Nanobody edits against a TRCF domain-containing protein

Target, a TRCF domain-containing protein from Enterobacteriaceae (possibly a single domain of it): DELNDLRTELVDRFGTLPDAGRFLLASATIRLEAEKLGIKRIEAHEQGGFIEFGEKHKVSPNFLISLLQNQPKTFRLDGPVRLKFVHDLSERVTRIEFIKQLLRDCADNLLEA

Starting binder, a nanobody (VHH) of 121 residues: QVQLVESGGGLVQPGGSLRLSCAASGIPINIFDVGWYRQAPGKQRELVARSDIGGNTDYADSVKGRFTISRDNDKSTVYLQMNSLKPEDTAVYYCNIAFRLGGAEGTEESWGQGTQVTVSS

Predicted complex (target, then binder):
């Protein structure tokens, strides 16, 4: 809610946000979504990155299994807590969009409460 | 759902050997921890052997040095080599595969129907 209010105010005052402002809001959104899902850490670089899951993360294991089995060139396990991804993320916008979409897919596939 | 089918059980004399197999029909098992459990009549199911995706193995003390877990990811099959069998090893043996990422709450398991191993004279 706080981020949505800030975004709305900035658009109303300045029209479109500059690229730097858009990246700041996208980064804050990513951190909030990751925290809700129980994700401890996300790292991304030009060729990929990883998501590090916390002990009480909320993402469905069946969804994670489907990623690993259906997209094995893109997703791999890296030890007991990390989901490694491999993708051309050399463009900063692509990197942010990839992470946002991955988190959205995770949020659409929560562990049953 | 993953189907696991055990085979290789049977009747064997003390000191003998058996090799159990567990076929995970149609799915890769490279992302799963694998294991063998056993249950004797009137007793709780107990861990016999486990192998994680990193290749680390864990064995019940009663079977160390006699049993060996292995897997063939290309054939989606888990094995248990059982040597120097004792009457105490008599039980139904169950195959298990488990997906673990993060803590225990993100775990998904599948079990086989079991195969009987009987060790007697």
């Amino acid at each position: 809610d706080e981020l949505n209010d800030l975004r709305t105010e900035l658009v109303d005052r300045f029209g479109t946000l500059p690229d730097a402002g858009r990246f700041l809001l996208a980064s804050a959104t990513i951190r909030l979504e990751a925290e809700k899902l129980g994700i401890k850490r996300i790292e991304a670089h030009e060729q990929g990155g990883f998501i590090e899951f916390g002990e009480k993360h909320k993402v469905s294991p069946n969804f994670l299994i489907s990623l690993l089995q259906n997209q094995p060139k893109t997703f791999r396990l890296d030890g007991p807590v990390r989901l490694k991804f491999v993708h051309d993320l050399s463009e900063r916008v692509t990197r942010i969009e990839f992470i946002k979409q991955l988190l959205r897919d995770c949020a659409d596939n929560l562990l049953e409460a | 759902q993953v189907q696991l089918v055990e085979s290789g059980g049977g009747l064997v004399q003390p000191g003998g050997s058996l090799r159990l197999s567990c076929a995970a029909s149609g799915i890769p098992i490279n992302i799963f921890d694998v294991g063998w459990y056993r249950q004797a009549p009137g007793k709780q199911r107990e861990l016999v052997a486990r192998s994680d995706i990193g290749g680390n193995t864990d064995y019940a003390d009663s079977v160390k040095g006699r049993f060996t877990i292995s897997r063939d990811n290309d054939k989606s099959t888990v094995y248990l080599q059982m040597n120097s069998l004792k009457p105490e090893d008599t039980a139904v043996y169950y195959c298990n595969i488990a997906f673990r990422l993060g803590g225990a709450e993100g775990t998904e398991e599948s079990w086989g129907q079991g195969t009987q191993v009987t060790v007697s004279s």

The site has a helical part, with the target's P61, N62, L64, I65, L68 and Q69, and a strand part, with F53, L77, R82 and L83. Loops contribute G54, E55, H57, G79, P80, V81 and L111. Both chains are numbered sequentially, without an antibody numbering scheme.

At the start, the binder's I31 and F32 in CDR1, I53 in CDR2, and F99, L101 and E108 in CDR3 rest against this largely nonpolar surface. The backbone of binder residues 101 to 103 adds hydrogen bonds. Every structure and effect described here is computed rather than measured. Each mutant is made from, and compared with, the best design so far, called the baseline.

Mutant 1. The F32L+G106I change sharply lowers the binder's predicted affinity for the target. In the baseline, F32 rests on the target's I65, while G106 in CDR3 only grazes the target's H57 and P61. The mutant cannot be placed on the target with confidence, so it offers no new contacts to read. Leucine may cover I65 less well than an aromatic ring, or isoleucine may stiffen a loop that relies on glycine, but the pair does not separate these possibilities. The starting design remains the baseline.

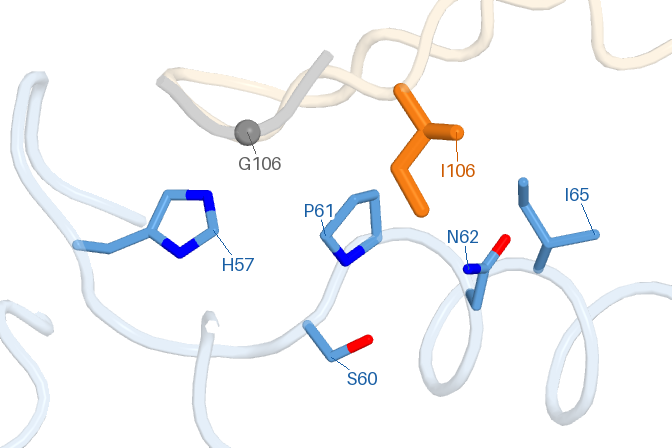
G106I, with the mutant laid onto the earlier design's pose, showing the old side chain in gray, the new one in orange and the target's H57, S60, P61, N62 and I65 in blue. Here and below, any dashes link polar atoms that lie close in one sampled model; the text counts only contacts that most of the models share.

Mutant 2. The prediction for A104S+E108W is a gain in affinity. Both positions are in CDR3. S104 brushes the target's E55 as lightly as the alanine did, and W108 lies against the target's P61 and I65, as the glutamate did. Elsewhere, the binder's I27 comes to rest on the target's Q69. A broad indole ring plausibly suits proline and isoleucine better than a charged carboxylate, which is costly to shield from water. That makes W108 the likelier source of the gain, although neither edit is tested alone. Both are carried into the new baseline.

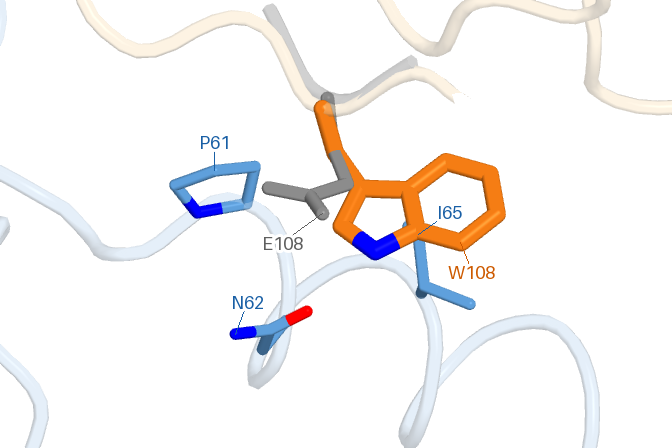
E108W beside the target's P61, N62 and I65.

Mutant 3. Swap in G106I alone and the binder is expected to end up much weaker. In this baseline, G106 makes only glancing contact with the target's P61 and L111, and I106 finds no lasting partner on the target. So small a change in contacts does not explain so large a drop. Glycine can take backbone angles that a β-branched residue cannot, so the likely cost is to the shape of CDR3. This edit could also account for mutant 1, which leaves the effect of F32L unknown. The baseline keeps G106.

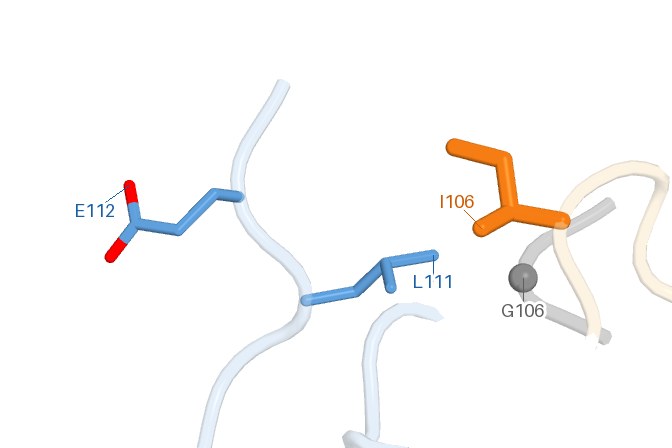
G106I with the target's L111 and E112.

Mutant 4. What I31F+L101H does to modelled binding is weaken it greatly. The baseline's I31 sits against the target's I65, L68 and L77. Its L101 nestles among the target's F53, L77, V81 and R82, and hydrogen-bonds to H57 through its backbone. With both replaced, no reliable pose emerges. Histidine brings polar nitrogens into a mostly greasy recess, and phenylalanine may be too bulky for the space that I31 fills. Either could be responsible, and neither edit is kept.

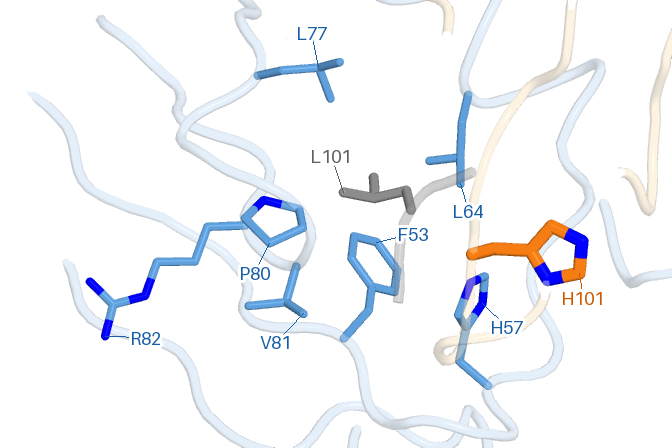
L101H, with the mutant laid onto the earlier design's pose, among the target's F53, H57, L64, L77, P80, V81 and R82.

Mutant 5. With G102D installed, the binder is predicted to be far inferior. G102 lies in CDR3 and forms a main-chain hydrogen bond with the backbone of the target's P80, whereas the aspartate mutant has no well-defined position on the target. Such a bond needs a close approach and the right backbone geometry. A short, charged side chain may disturb that geometry or be left poorly solvated against the target. The baseline is unchanged.

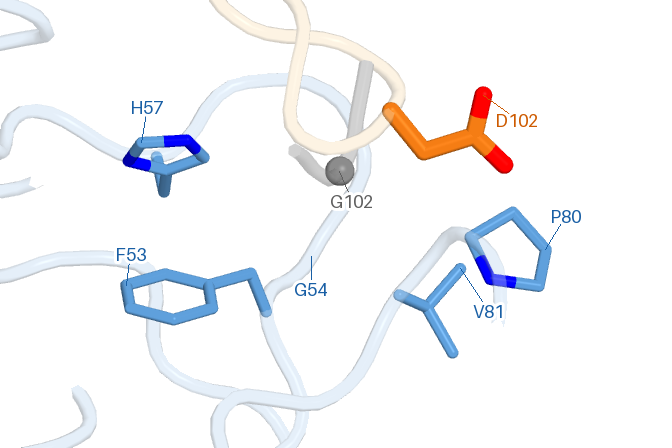
G102D near the target's F53, G54, H57, P80 and V81.

Mutant 6. For F99H, predicted binding deteriorates severely relative to the baseline. F99 of CDR3 lies in the middle of the nonpolar patch formed by the target's P61, L64, I65, L68 and L77, and with histidine there the complex becomes uncertain. Histidine keeps a flat ring, but one that is smaller and polar. These target side chains offer its nitrogens no hydrogen-bond partner, which suggests that ring shape alone is not enough. F99 stays.

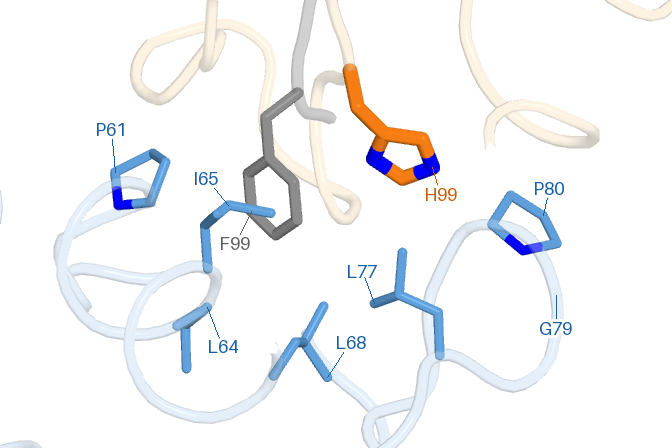
F99H with the target's P61, L64, I65, L68, L77, G79 and P80.

Mutant 7. The F99E change greatly decreases the binder's computed affinity. The phenyl ring's contacts with the target helix and L77 give way to a model with no dependable binding position. To sit in the same place, glutamate would have to bury a negative charge among hydrocarbon side chains, giving up its water with little in return. That is a plausible reason for the loss, and the edit is dropped.

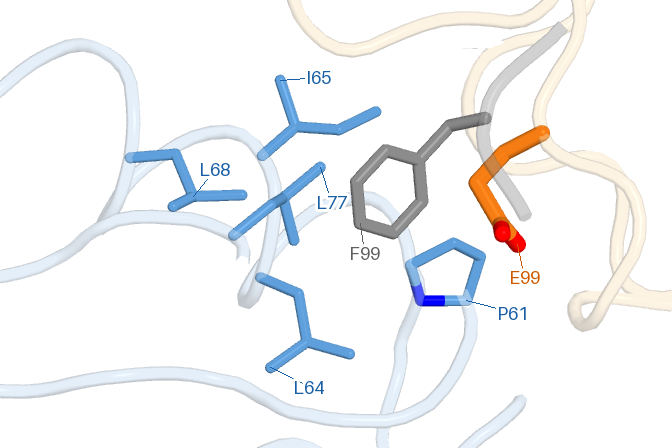
F99E, with the mutant laid onto the earlier design's pose, facing the target's P61, L64, I65, L68 and L77.

Mutant 8. The expected result of I31D+G102R is a loss in affinity. D31 still touches the target's L68 and L77 but no longer I65. It also lies against the target's R76, forming a salt bridge, and hydrogen-bonds to the backbone of L77. R102 keeps the main-chain bond to the target's P80, rests on G54, E55 and V81, and adds hydrogen bonds to H57 and the backbone of F53. It also brings its positive charge close to the target's K40. Elsewhere, the binder's G26 and S104 gain hydrogen bonds to the target's Q69 and H57, respectively. However, the binder's F99 loses the target's L68, and L101 loses both L77 and its bond to H57. The new polar contacts apparently do not repay the looser nonpolar packing and the like-charge encounter, though the cost cannot be assigned to either edit. Position 102 evidently can hold a side chain in a modelled complex, so crowding alone is unlikely to explain G102D. The baseline stands.

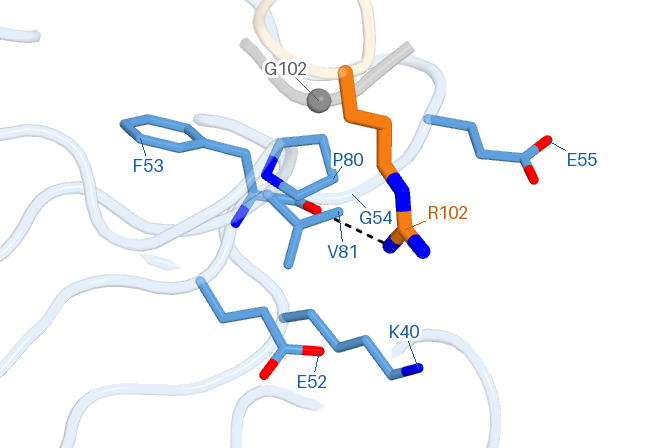
G102R among the target's K40, E52, F53, G54, E55, P80 and V81.

Mutant 9. Put in F99L+G103T and the binder comes out much weaker in the prediction. In the baseline, F99 covers the target's nonpolar patch, and the main chain of G103 hydrogen-bonds to the backbone of the target's G54 and E55. The mutant yields no trustworthy pose. Leucine preserves the nonpolar character but loses the flat ring, while threonine restricts a backbone that is itself making contacts. This pair cannot show which matters more, and both edits are set aside.

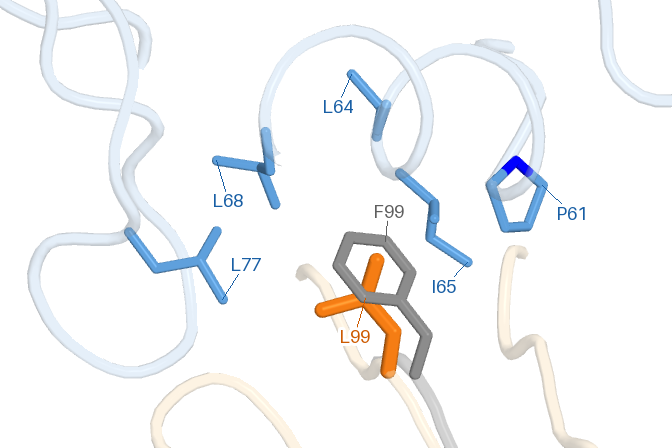
F99L with the target's P61, L64, I65, L68 and L77.

Mutant 10. The modelled effect of F99S on binding is to weaken it drastically. Serine is small and polar, with almost none of the surface that F99 lays against the target's P61, L64, I65, L68 and L77. The mutant cannot be positioned reliably, as might be expected if the centre of the interface is left unfilled. The baseline again keeps F99.

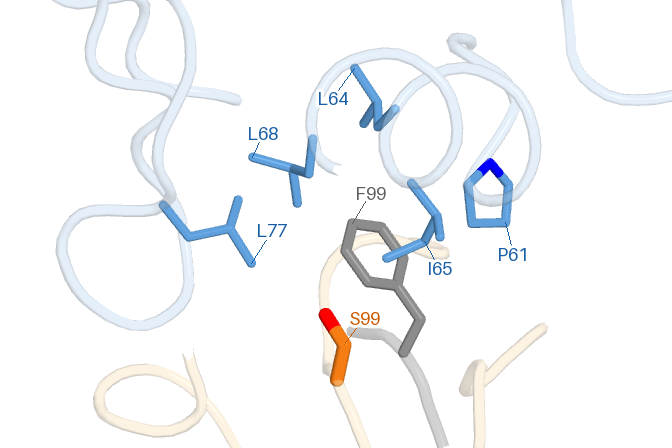
F99S opposite the target's P61, L64, I65, L68 and L77.

Mutant 11. With only F99L installed, the binder is expected to prove far inferior. Even this conservative replacement leaves the pose unresolved, so the loss in mutant 9 does not require G103T. Being nonpolar seems insufficient here: leucine is shorter and branched, and probably cannot span the target's patch as the phenyl ring does. The edit is not carried forward.

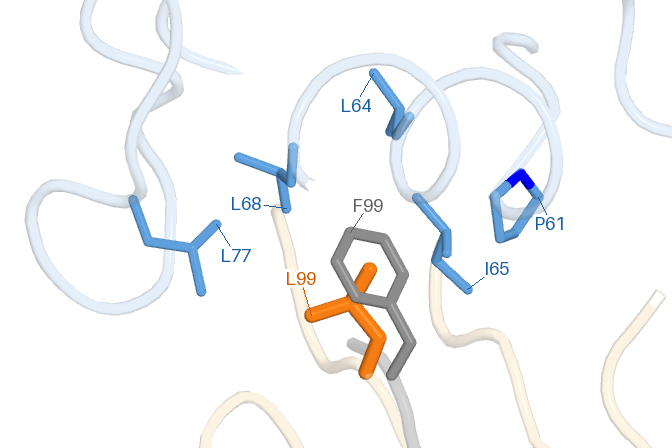
F99L against the target's P61, L64, I65, L68 and L77.

Mutant 12. For F99W+L101T, computed binding falls steeply from the baseline. The edits alter both the ring on the target's helical patch and the leucine lodged by the target's F53, L77, V81 and R82, and no convincing complex results. Tryptophan may be too large for the first spot, and threonine too short and polar for the second. Because they arrive together, this mutant does not rule out tryptophan on its own. The baseline holds.

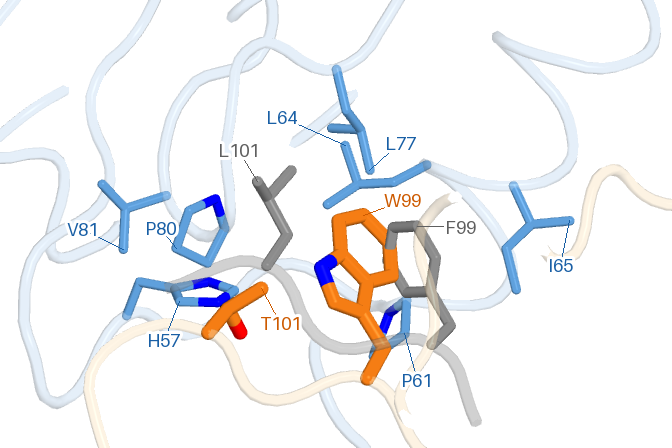
F99W+L101T with the target's H57, P61, L64, I65, L77, P80 and V81.

Mutant 13. The R100G change decreases the binder's predicted affinity. Arginine and glycine alike only skim the target's P80, and the binder's L101 even gains a contact with the target's L64, so the contacts do not account for the loss. One possibility is that glycine loosens the CDR3 backbone between F99 and L101, making it costlier to hold them in place. R100 is retained.

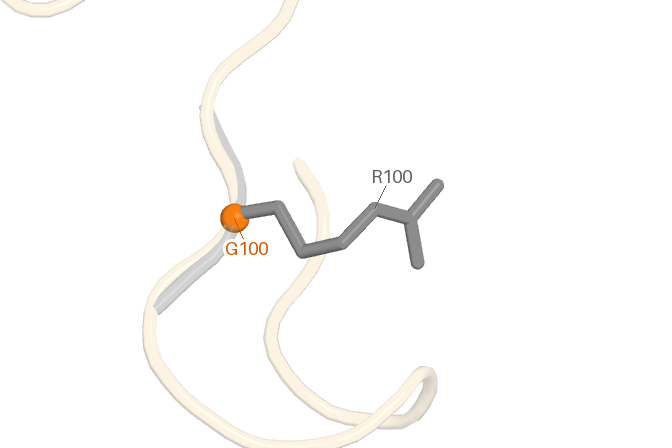
R100G, with no target residue close enough to be drawn.

Mutant 14. The forecast for I53P+T107Q is a gain in affinity. In CDR2, P53 rests on the target's L77 just as the isoleucine did. In CDR3, T107 only grazes the target's P61, and Q107 lightly touches both P61 and H57. The binder's I27 meanwhile loses its contact with the target's Q69. These shifts give no clear reason for the improvement. Proline might steady CDR2 while keeping a nonpolar face toward L77, but neither edit is isolated. The pair joins the baseline.

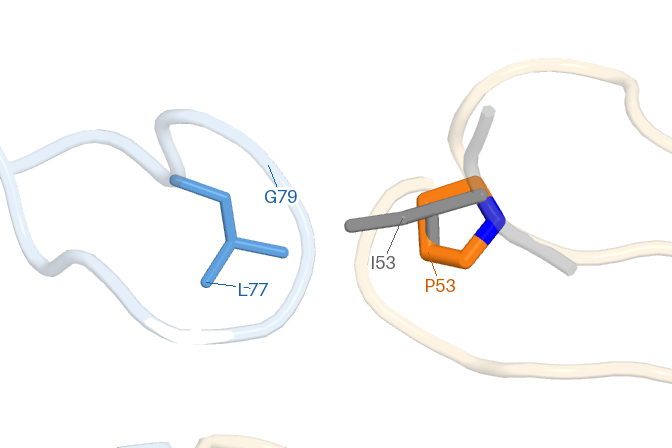
I53P next to the target's L77 and G79.

Mutant 15. Swap in E105V and the binder is predicted to bind about as well as the baseline. Neither the glutamate nor the valine at this CDR3 position keeps up a contact with the target. The side chain probably faces solvent, where trading a charge for a nonpolar group does little for the interface. The baseline keeps E105.

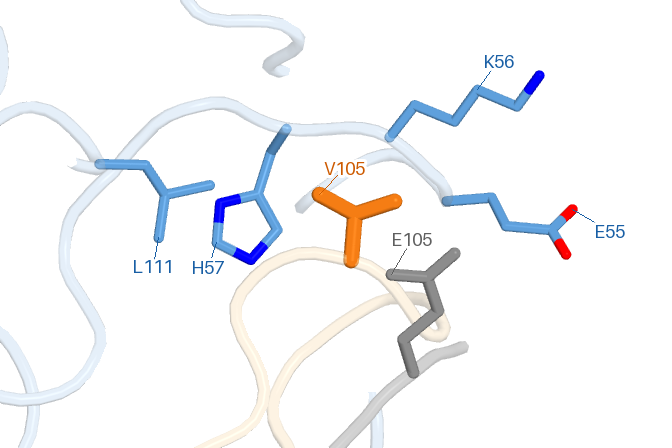
E105V, with the old binder laid onto the new pose, near the target's E55, K56, H57 and L111.

Mutant 16. What P28K does to predicted binding is strengthen it. P28 in CDR1 only brushes the target's Q69, whereas K28 hydrogen-bonds to it through the binder's backbone. Proline has no backbone NH and restricts the chain, so replacing it both supplies a donor and lets the loop adjust. The benefit may therefore come more from removing proline than from adding a positive charge. This mutant becomes the baseline.

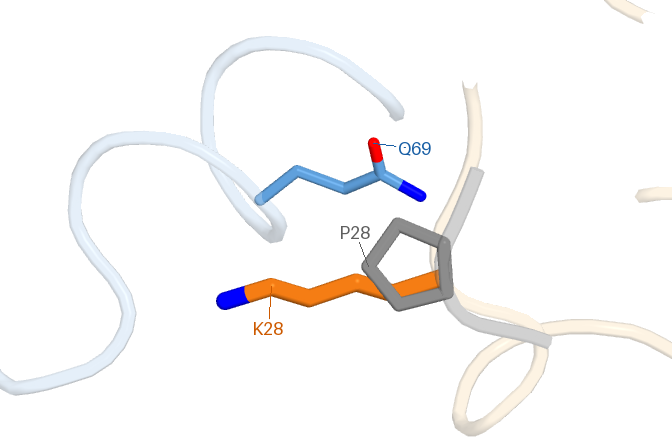
P28K beside the target's Q69.

The best design overall carries P28K+I53P+A104S+T107Q+E108W. It is predicted to bind far better than the starting design, and its interface is modelled with confidence.

Final binder: QVQLVESGGGLVQPGGSLRLSCAASGIKINIFDVGWYRQAPGKQRELVARSDPGGNTDYADSVKGRFTISRDNDKSTVYLQMNSLKPEDTAVYYCNIAFRLGGSEGQWESWGQGTQVTVSS

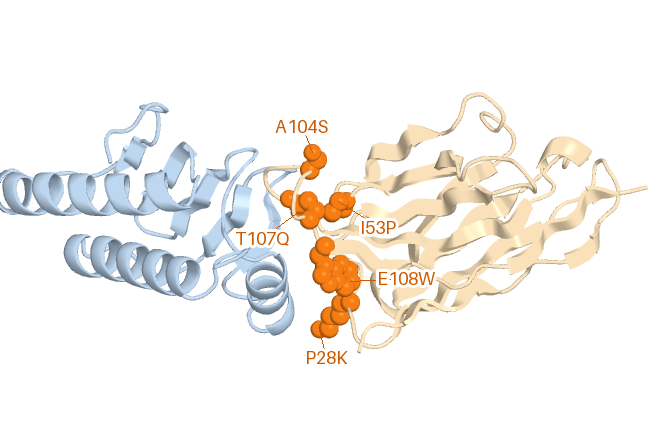
The whole final complex, with the target in pale blue, the binder in pale orange and the side chains that differ from the start as orange spheres.

For this target, the predictions favor a nonpolar core edged by backbone hydrogen bonds. The clearest requirement is phenylalanine at binder position 99, which in the final design covers the target's P61, L64, I65 and L68. Histidine, glutamate, serine and leucine each fare much worse there. L101 fills the neighbouring recess by the target's F53, L77, V81 and R82, and I31 lies on I65, L68, Q69 and L77. Medium-sized aliphatic side chains look best at both, although their replacements appear only in pairs of edits. Around this core, the favored design sets the aromatic F32 on the target's I65, W108 on P61 and I65, and the compact P53 on L77.

At the edges, the predictions favor a binder backbone that can reach the target's Q69 from position 28, H57 from position 101 and P80 from position 102. They also favor keeping G102, G106 and R100, perhaps for the shape of CDR3, while position 105 accepts either glutamate or valine. The changes to avoid are polar or smaller side chains at 99, aspartate at 102, isoleucine at 106, glycine at 100, and new polar contacts that come at the expense of nonpolar packing.